# Fitting a nanobody to archease, substitution by substitution

How does a binder grip a surface where charged, polar and greasy groups sit side by side? Burying a nonpolar patch is favorable, but covering the polar group next door strips away its water, a cost best repaid with a hydrogen bond or salt bridge. That is the problem posed by this site on protein archease from a Chloroflexota bacterium, which spans helix, strands and loops.

All structures and outcomes here come from computation, with no measured affinities behind them.

Target sequence: MNAEFEIMEHTADVGIIAYGDNLSELFANAAKGLFSLIAELDNIEEGMFRDMEVTAPDRESLLVTWLNELIYLFDTENIIFRKFDIVQLDEKHLKARSYGRKVNATKHEIKTGVKAATYHMLEIKKTNGYQARVVFDI

Starting nanobody: EVQLVESGGGVVQPGGSLRLSCAASGFTISWNYMYWYRQAAGIERELIATIMRQDRKIYVDSVKGRFTISRDNSENTMYLQMNSLRAEDTGLYYCARFGEFRSSTEYWGQGTLVTVSS

Backbone model:
Amino acid sequence: MNAEFEIMEHTADVGIIAYGDNLSELFANAAKGLFSLIAELDNIEEGMFRDMEVTAPDRESLLVTWLNELIYLFDTENIIFRKFDIVQLDEKHLKARSYGRKVNATKHEIKTGVKAATYHMLEIKKTNGYQARVVFDI
Amino acid sequence: EVQLVESGGGVVQPGGSLRLSCAASGFTISWNYMYWYRQAAGIERELIATIMRQDRKIYVDSVKGRFTISRDNSENTMYLQMNSLRAEDTGLYYCARFGEFRSSTEYWGQGTLVTVSS
Repeated sequence: MNAEFEIMEHTADVGIIAYGDNLSELFANAAKGLFSLIAELDNIEEGMFRDMEVTAPDRESLLVTWLNELIYLFDTENIIFRKFDIVQLDEKHLKARSYGRKVNATKHEIKTGVKAATYHMLEIKKTNGYQARVVFDI
Repeated sequence: EVQLVESGGGVVQPGGSLRLSCAASGFTISWNYMYWYRQAAGIERELIATIMRQDRKIYVDSVKGRFTISRDNSENTMYLQMNSLRAEDTGLYYCARFGEFRSSTEYWGQGTLVTVSS
């Protein structure tokens, strides 16, 4: 079984556990997990994209910053992203192309409003592959 | 030239409040992610709060509910309002900004000392 992510609930908070064979897959799958909380993804077309560049002081902060940039784009440009191509990634820098479609309220099912990815219980660890826990403020 | 200057530190009693300032020059504070860190003696600096675009604010658990990060774009200054201070909040407080894509440059102030003691 190759889970990309799992939804977790923790008290009043909602989060994900994302998985990847490498950090690029991990970051992409975390972003997919975020948008699965925001919207139903099965019918989202990938007809548009945004190029994104993000920096942060370490890889955990980079993950949170990456997810918060995506939330920002959803909030300001009304784009549901469903596919994420991580072009470059190191401990402090990420470059990606994120694919999706502008929200169409008559066609798209919006689920949960996500205010932010948080530092609460934030963890990236490596066992056989990579795993990350991210808690969201809703 | 990018510069960050912290101020507002001092000595306060447990339960007291302080407001720290971070005056920025050489860049526009509202277009950047800004960070507050603190460092107790003999310990690595720890991140405590981040302010992002559209003033999205993120806190670590140890300060959430007690500290508020904010900024005044007209003064190009970031703030940290610290309420309900505890002895474990004692330390040197730094504001920070990190470099743009491809850059490993880190921009730090000199720090401002906060001492919480009875």

Numbering is sequential along each chain and follows no antibody scheme. The nanobody's variable loops are CDR1, CDR2 and CDR3. Each round modifies the best design so far, the parent, and is judged against it.

## Round 1: E106Q

What happens when E106Q removes a negative charge from CDR3?

Prediction: Predicted binding is sharply reduced. Binder E106 forms a salt bridge with target K92, whereas the glutamine variant has no reliable modelled complex. The side chains are similar in size, suggesting that the charge matters. E106 stays.

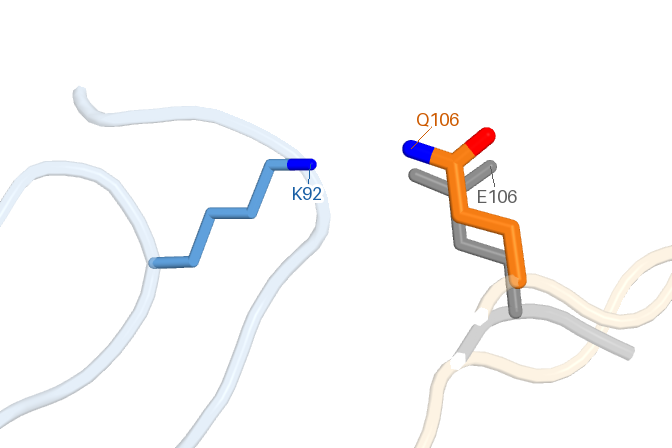
E106Q beside target K92, with the old side chain in gray, the new one in orange and the target in blue. Here and below, any dashes link polar atoms that lie close in one sampled model; the text follows the consensus of the predictions, so the two can differ.

## Round 2: F98H

How does F98H, a change to a polar ring in CDR3, fare?

Prediction: The predicted effect is strongly negative. Binder F98 rests against target P57, and with histidine the nanobody cannot be placed with confidence. Proline's nonpolar ring probably prefers the greasier phenylalanine, which is retained.

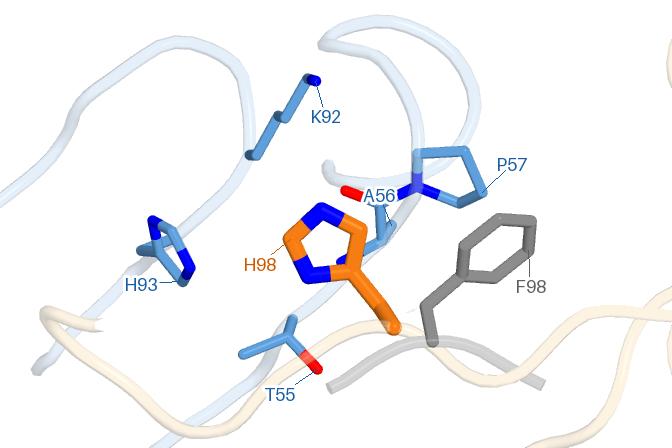
F98H with target T55, A56, P57, K92 and H93.

## Round 3: Y35W

What does a larger aromatic, Y35W, do in CDR1?

Prediction: It is expected to enhance affinity. Tyrosine contacts target P57, while tryptophan covers both A56 and P57, and binder Y37 now meets P57 too. The broader ring plausibly buries more of this nonpolar loop. Y35W is carried forward.

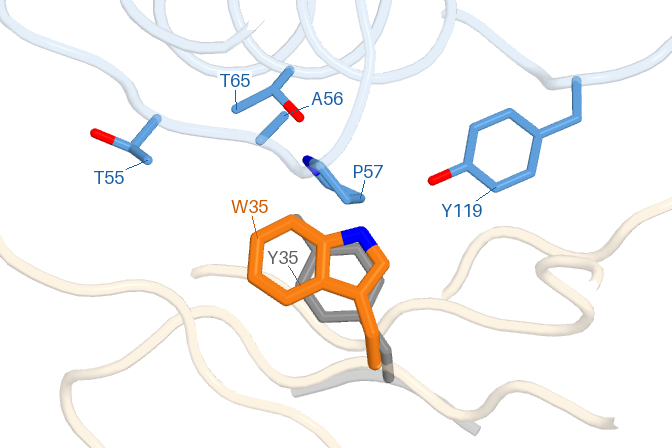
Y35W with target T55, A56, P57, T65 and Y119.

## Round 4: D55G

Does removing a CDR2 side chain through D55G make a difference?

Prediction: Predicted binding is essentially unchanged. Neither residue keeps a stable contact with the target. Elsewhere, binder Y33 gains packing against target E69, while packing by binder R53, R56 and I58 against target Y72, A116 and T118, respectively, is lost. The parent keeps D55.

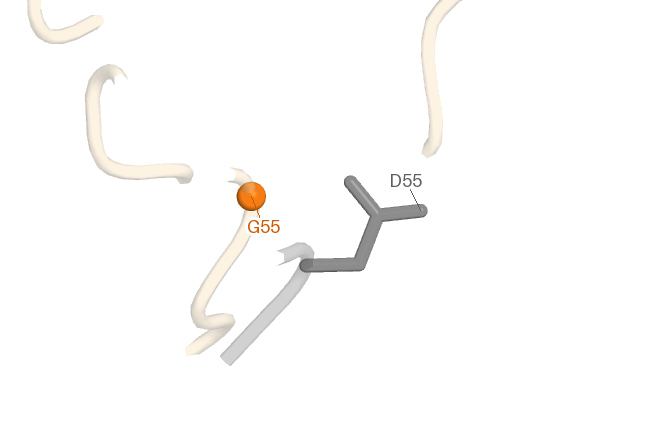
D55G, with no target residue near enough to draw.

## Round 5: F98H

What does F98H do now that the binder carries W35?

Prediction: It is predicted to diminish binding. This time the modelled complex holds: H98 lies against target A56 and P57, and binder E106 adds packing with target K92. The added contacts do not explain the loss, though burying a polar ring may be costly. F98 remains.

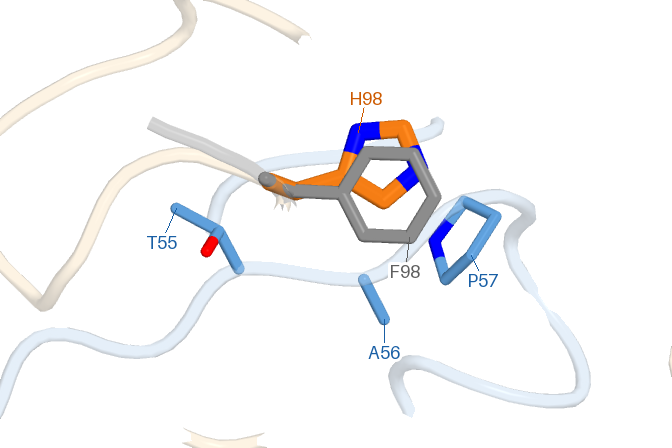
F98H with target T55, A56 and P57.

## Round 6: I58V

What follows when I58V trims a CDR2 side chain by one carbon?

Prediction: Predicted binding is improved. Both isoleucine and valine sit against target T118 and Y119, so the contacts offer no clear reason. V58 enters the parent.

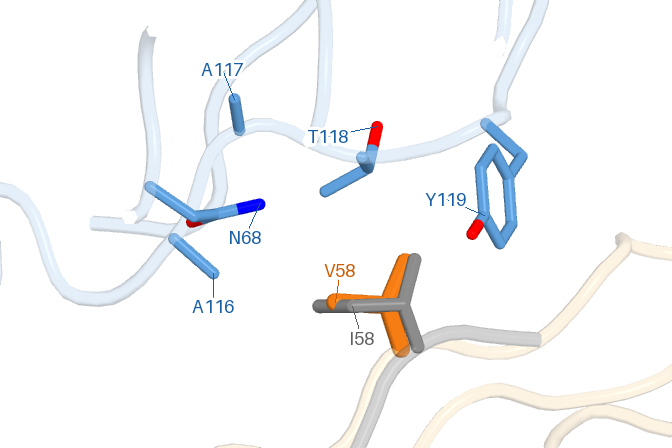
I58V with target N68, A116, A117, T118 and Y119.

## Round 7: E100D

How does a shorter acid, E100D, perform in CDR3?

Prediction: The result is a predicted gain. Either residue only grazes target T55 and H93, leaving the cause unclear. Aspartate keeps the charge with less flexibility, which might help settle the loop. D100 is adopted.

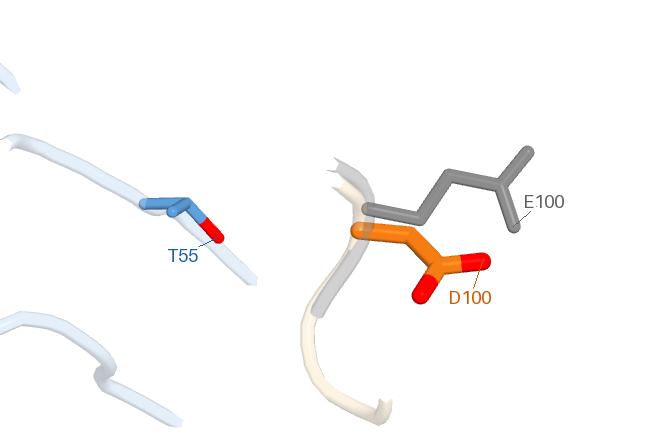
E100D beside target T55.

## Round 8: Q54S

What comes of Q54S, which exchanges a CDR2 amide for a small hydroxyl?

Prediction: Expected affinity is about the same. Serine, like glutamine, touches target Y72. Binder Y33 gains packing against target V54, T55 and E69, but binder R53 loses its E69 salt bridge and Y72 contact, and binder R56 leaves target N68. These shifts may cancel out. Q54 stays.

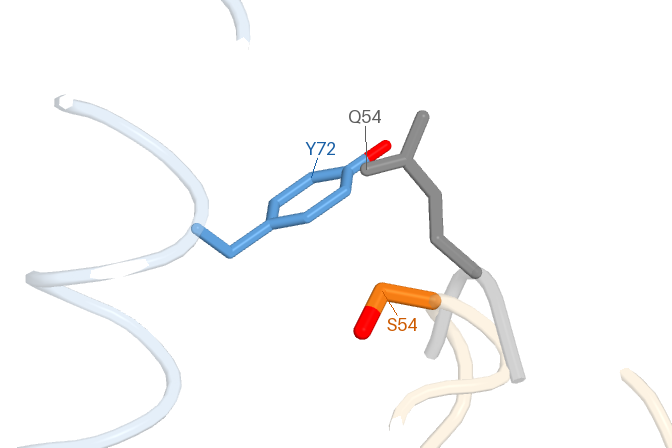
Q54S beside target Y72, with the old binder laid onto the new pose.

## Round 9: W35H

What if W35H puts a smaller, more polar ring in CDR1?

Prediction: A large predicted loss follows. In the parent, W35 spans target A56, P57 and S61, while histidine yields no trustworthy bound arrangement. Together with round 3, this suggests that the position rewards broad aromatic coverage. W35 is kept.

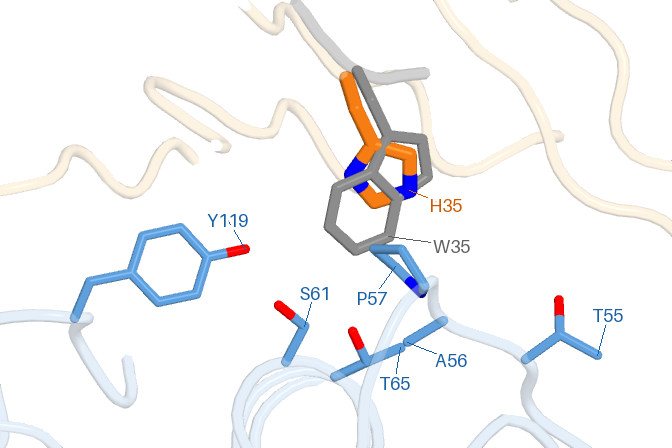
W35H with target T55, A56, P57, S61, T65 and Y119.

## Round 10: M52L, Q54S and V58I

How do M52L, Q54S and V58I act together in CDR2?

Prediction: The combination is predicted to boost binding. All three positions face the target helix. Where M52 touched target N68, L52 meets T65 and E69. S54 keeps the contact with target Y72 and adds a hydrogen bond to E69. I58 retains target Y119 but trades T118 for V64 and N68.

Binder Y33 gains packing against target V54, T55 and E69 while losing its E69 hydrogen bond, and binder R53 gives up its E69 salt bridge and Y72 contact. Earlier, Q54S alone was neutral and valine beat isoleucine, so the fit may depend on context, and no single substitution earns the credit. All three are carried forward.

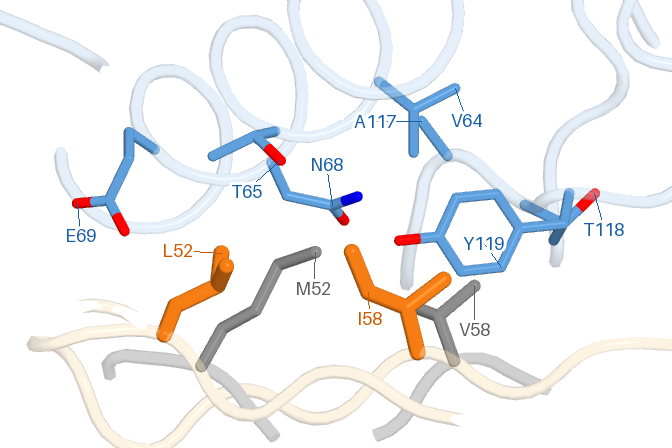
V58I and M52L with target V64, T65, N68, E69 and A117 through Y119.

## Round 11: Y33T, L52H and D100Y

What happens when Y33T, L52H and D100Y alter all three CDRs?

Prediction: Predicted binding is greatly reduced. T33 loses tyrosine's packing against target V54, T55, T65 and E69. H52 replaces leucine's packing against target T65 and E69 with an N68 contact and an E69 hydrogen bond. Y100 lacks the backbone hydrogen bond that D100 now makes to target H93.

Binder R53 regains its salt bridge to target E69, while binder S54 loses its hydrogen bond there. The blame cannot be divided among the substitutions, and none is kept.

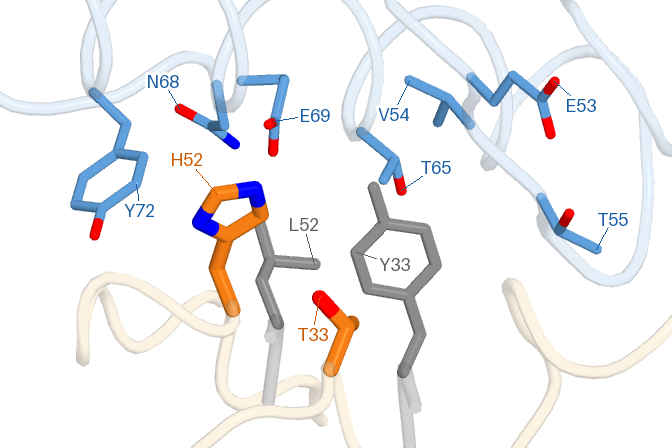
L52H and Y33T with target E53 through T55, T65, N68, E69 and Y72.

## Round 12: D100A

What is the effect of cutting a CDR3 acid back to a methyl group with D100A?

Prediction: It is expected to reduce affinity substantially. The backbone hydrogen bond to target H93 disappears, and alanine merely brushes target T55. Binder L52 also loses target E69, and binder F101 loses target L94. Because alanine has the same backbone groups, aspartate probably acts indirectly by shaping the loop. D100 stays.

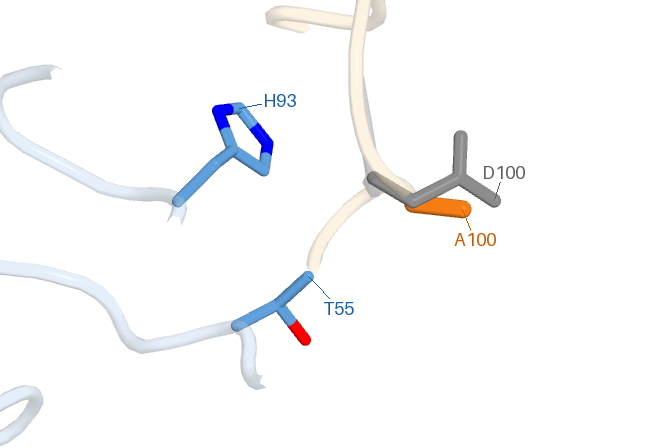
D100A with target T55 and H93.

## Round 13: F101V

How does CDR3 respond when F101V swaps a ring for a short branch?

Prediction: The predicted effect is negative. F101 lies across target Q88, H93, L94 and K95, whereas valine makes no lasting contact, probably because it cannot reach these strands. Binder Y33 also sheds much of its packing. Contacts gained elsewhere, such as binder Y37 with target P57, apparently fail to compensate. F101 is retained.

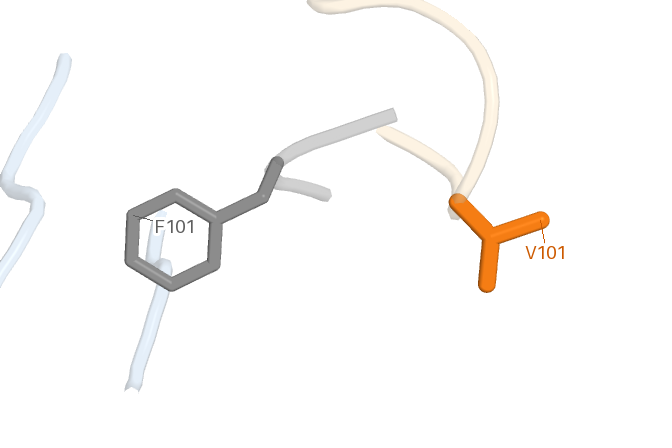
F101V, with the old binder laid onto the new pose and no target residue near enough to draw.

## Round 14: Y59R

What does a positive charge from Y59R do in CDR2?

Prediction: Predicted binding is markedly reduced. Both residues only skim target Y119, and binder Y33 gains a hydrogen bond to target E69, so the contacts leave this unexplained. Tyrosine may support the nanobody's own structure. Y59 remains.

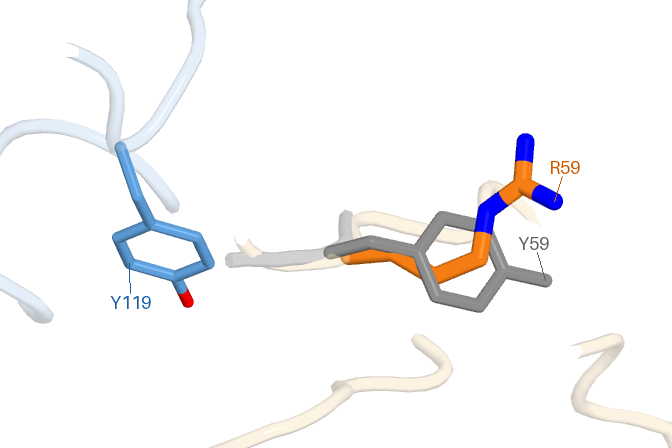
Y59R beside target Y119.

## Round 15: F98L

How does F98L, nonpolar but without a ring, fare in CDR3?

Prediction: The predicted loss is large. Phenylalanine sits against target P57, while the leucine variant finds no convincing placement. Alongside the histidine results, this suggests that P57 favors a partner both aromatic and nonpolar. The parent keeps F98.

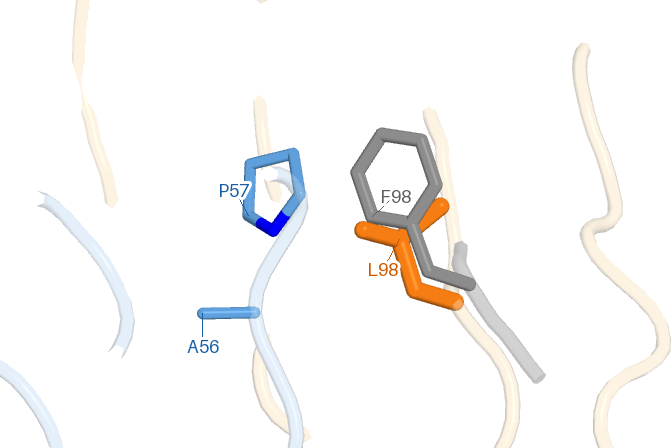
F98L with target A56 and P57.

## Round 16: Y33N, R56N and I58V

What results from smaller side chains in CDR1 and CDR2, through Y33N, R56N and I58V?

Prediction: Together they are predicted to diminish binding severely. N33 exchanges tyrosine's broad packing for a hydrogen bond to the backbone of target T55. N56 hardly reaches target N68 and loses arginine's Y72 packing, D75 salt bridge and hydrogen bond to the K115 backbone. V58 keeps target Y119 but leaves V64 and N68 for T118. Lost reach is a plausible cause, although no substitution is isolated. The parent stands.

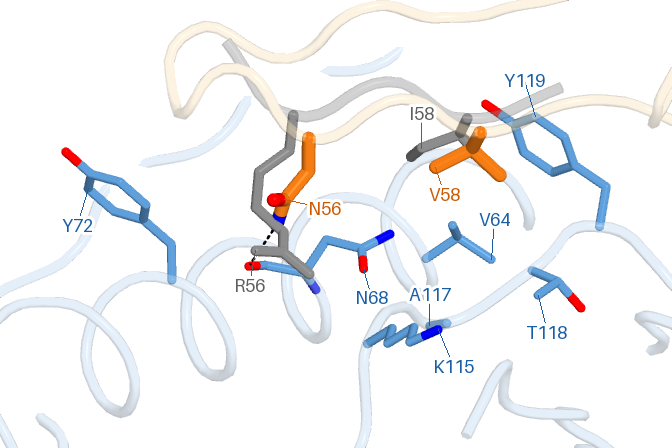
I58V and R56N with target V64, N68, Y72, K115 and A117 through Y119.

## The resulting design: Y35W, M52L, Q54S and E100D

The best design comes from round 10, and its predicted binding is greatly improved over the start, with a confidently modelled interface. Binder position 58 is back to its original isoleucine.

Final sequence: EVQLVESGGGVVQPGGSLRLSCAASGFTISWNYMWWYRQAAGIERELIATILRSDRKIYVDSVKGRFTISRDNSENTMYLQMNSLRAEDTGLYYCARFGDFRSSTEYWGQGTLVTVSS

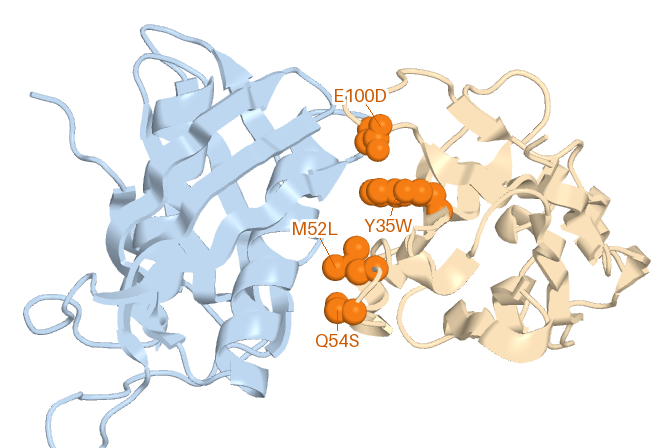
The whole final complex, with the target in pale blue, the binder in pale orange and side chains that differ from the start as orange spheres.

## What this target wants

The predictions favor broad aromatic side chains: binder W35 and F98 against target P57, and binder F101 across the strands around target H93. They also favor acids in CDR3, with E106 pairing with target K92 and the short D100 apparently positioning the backbone beside target H93.

Along the target helix, the favored combination is nonpolar L52 and I58 with a small hydrogen-bonding S54. Binder Y33 bridges strand and helix, and binder R56 reaches target D75, although both are replaced only alongside other residues.

The predictions argue against smaller or more polar replacements at binder positions 35, 98 and 101, and against removing the charge at 100 or 106. They also warn against assuming that a residue with little target contact is free to change: D55G is tolerated, but Y59R brings a large predicted loss.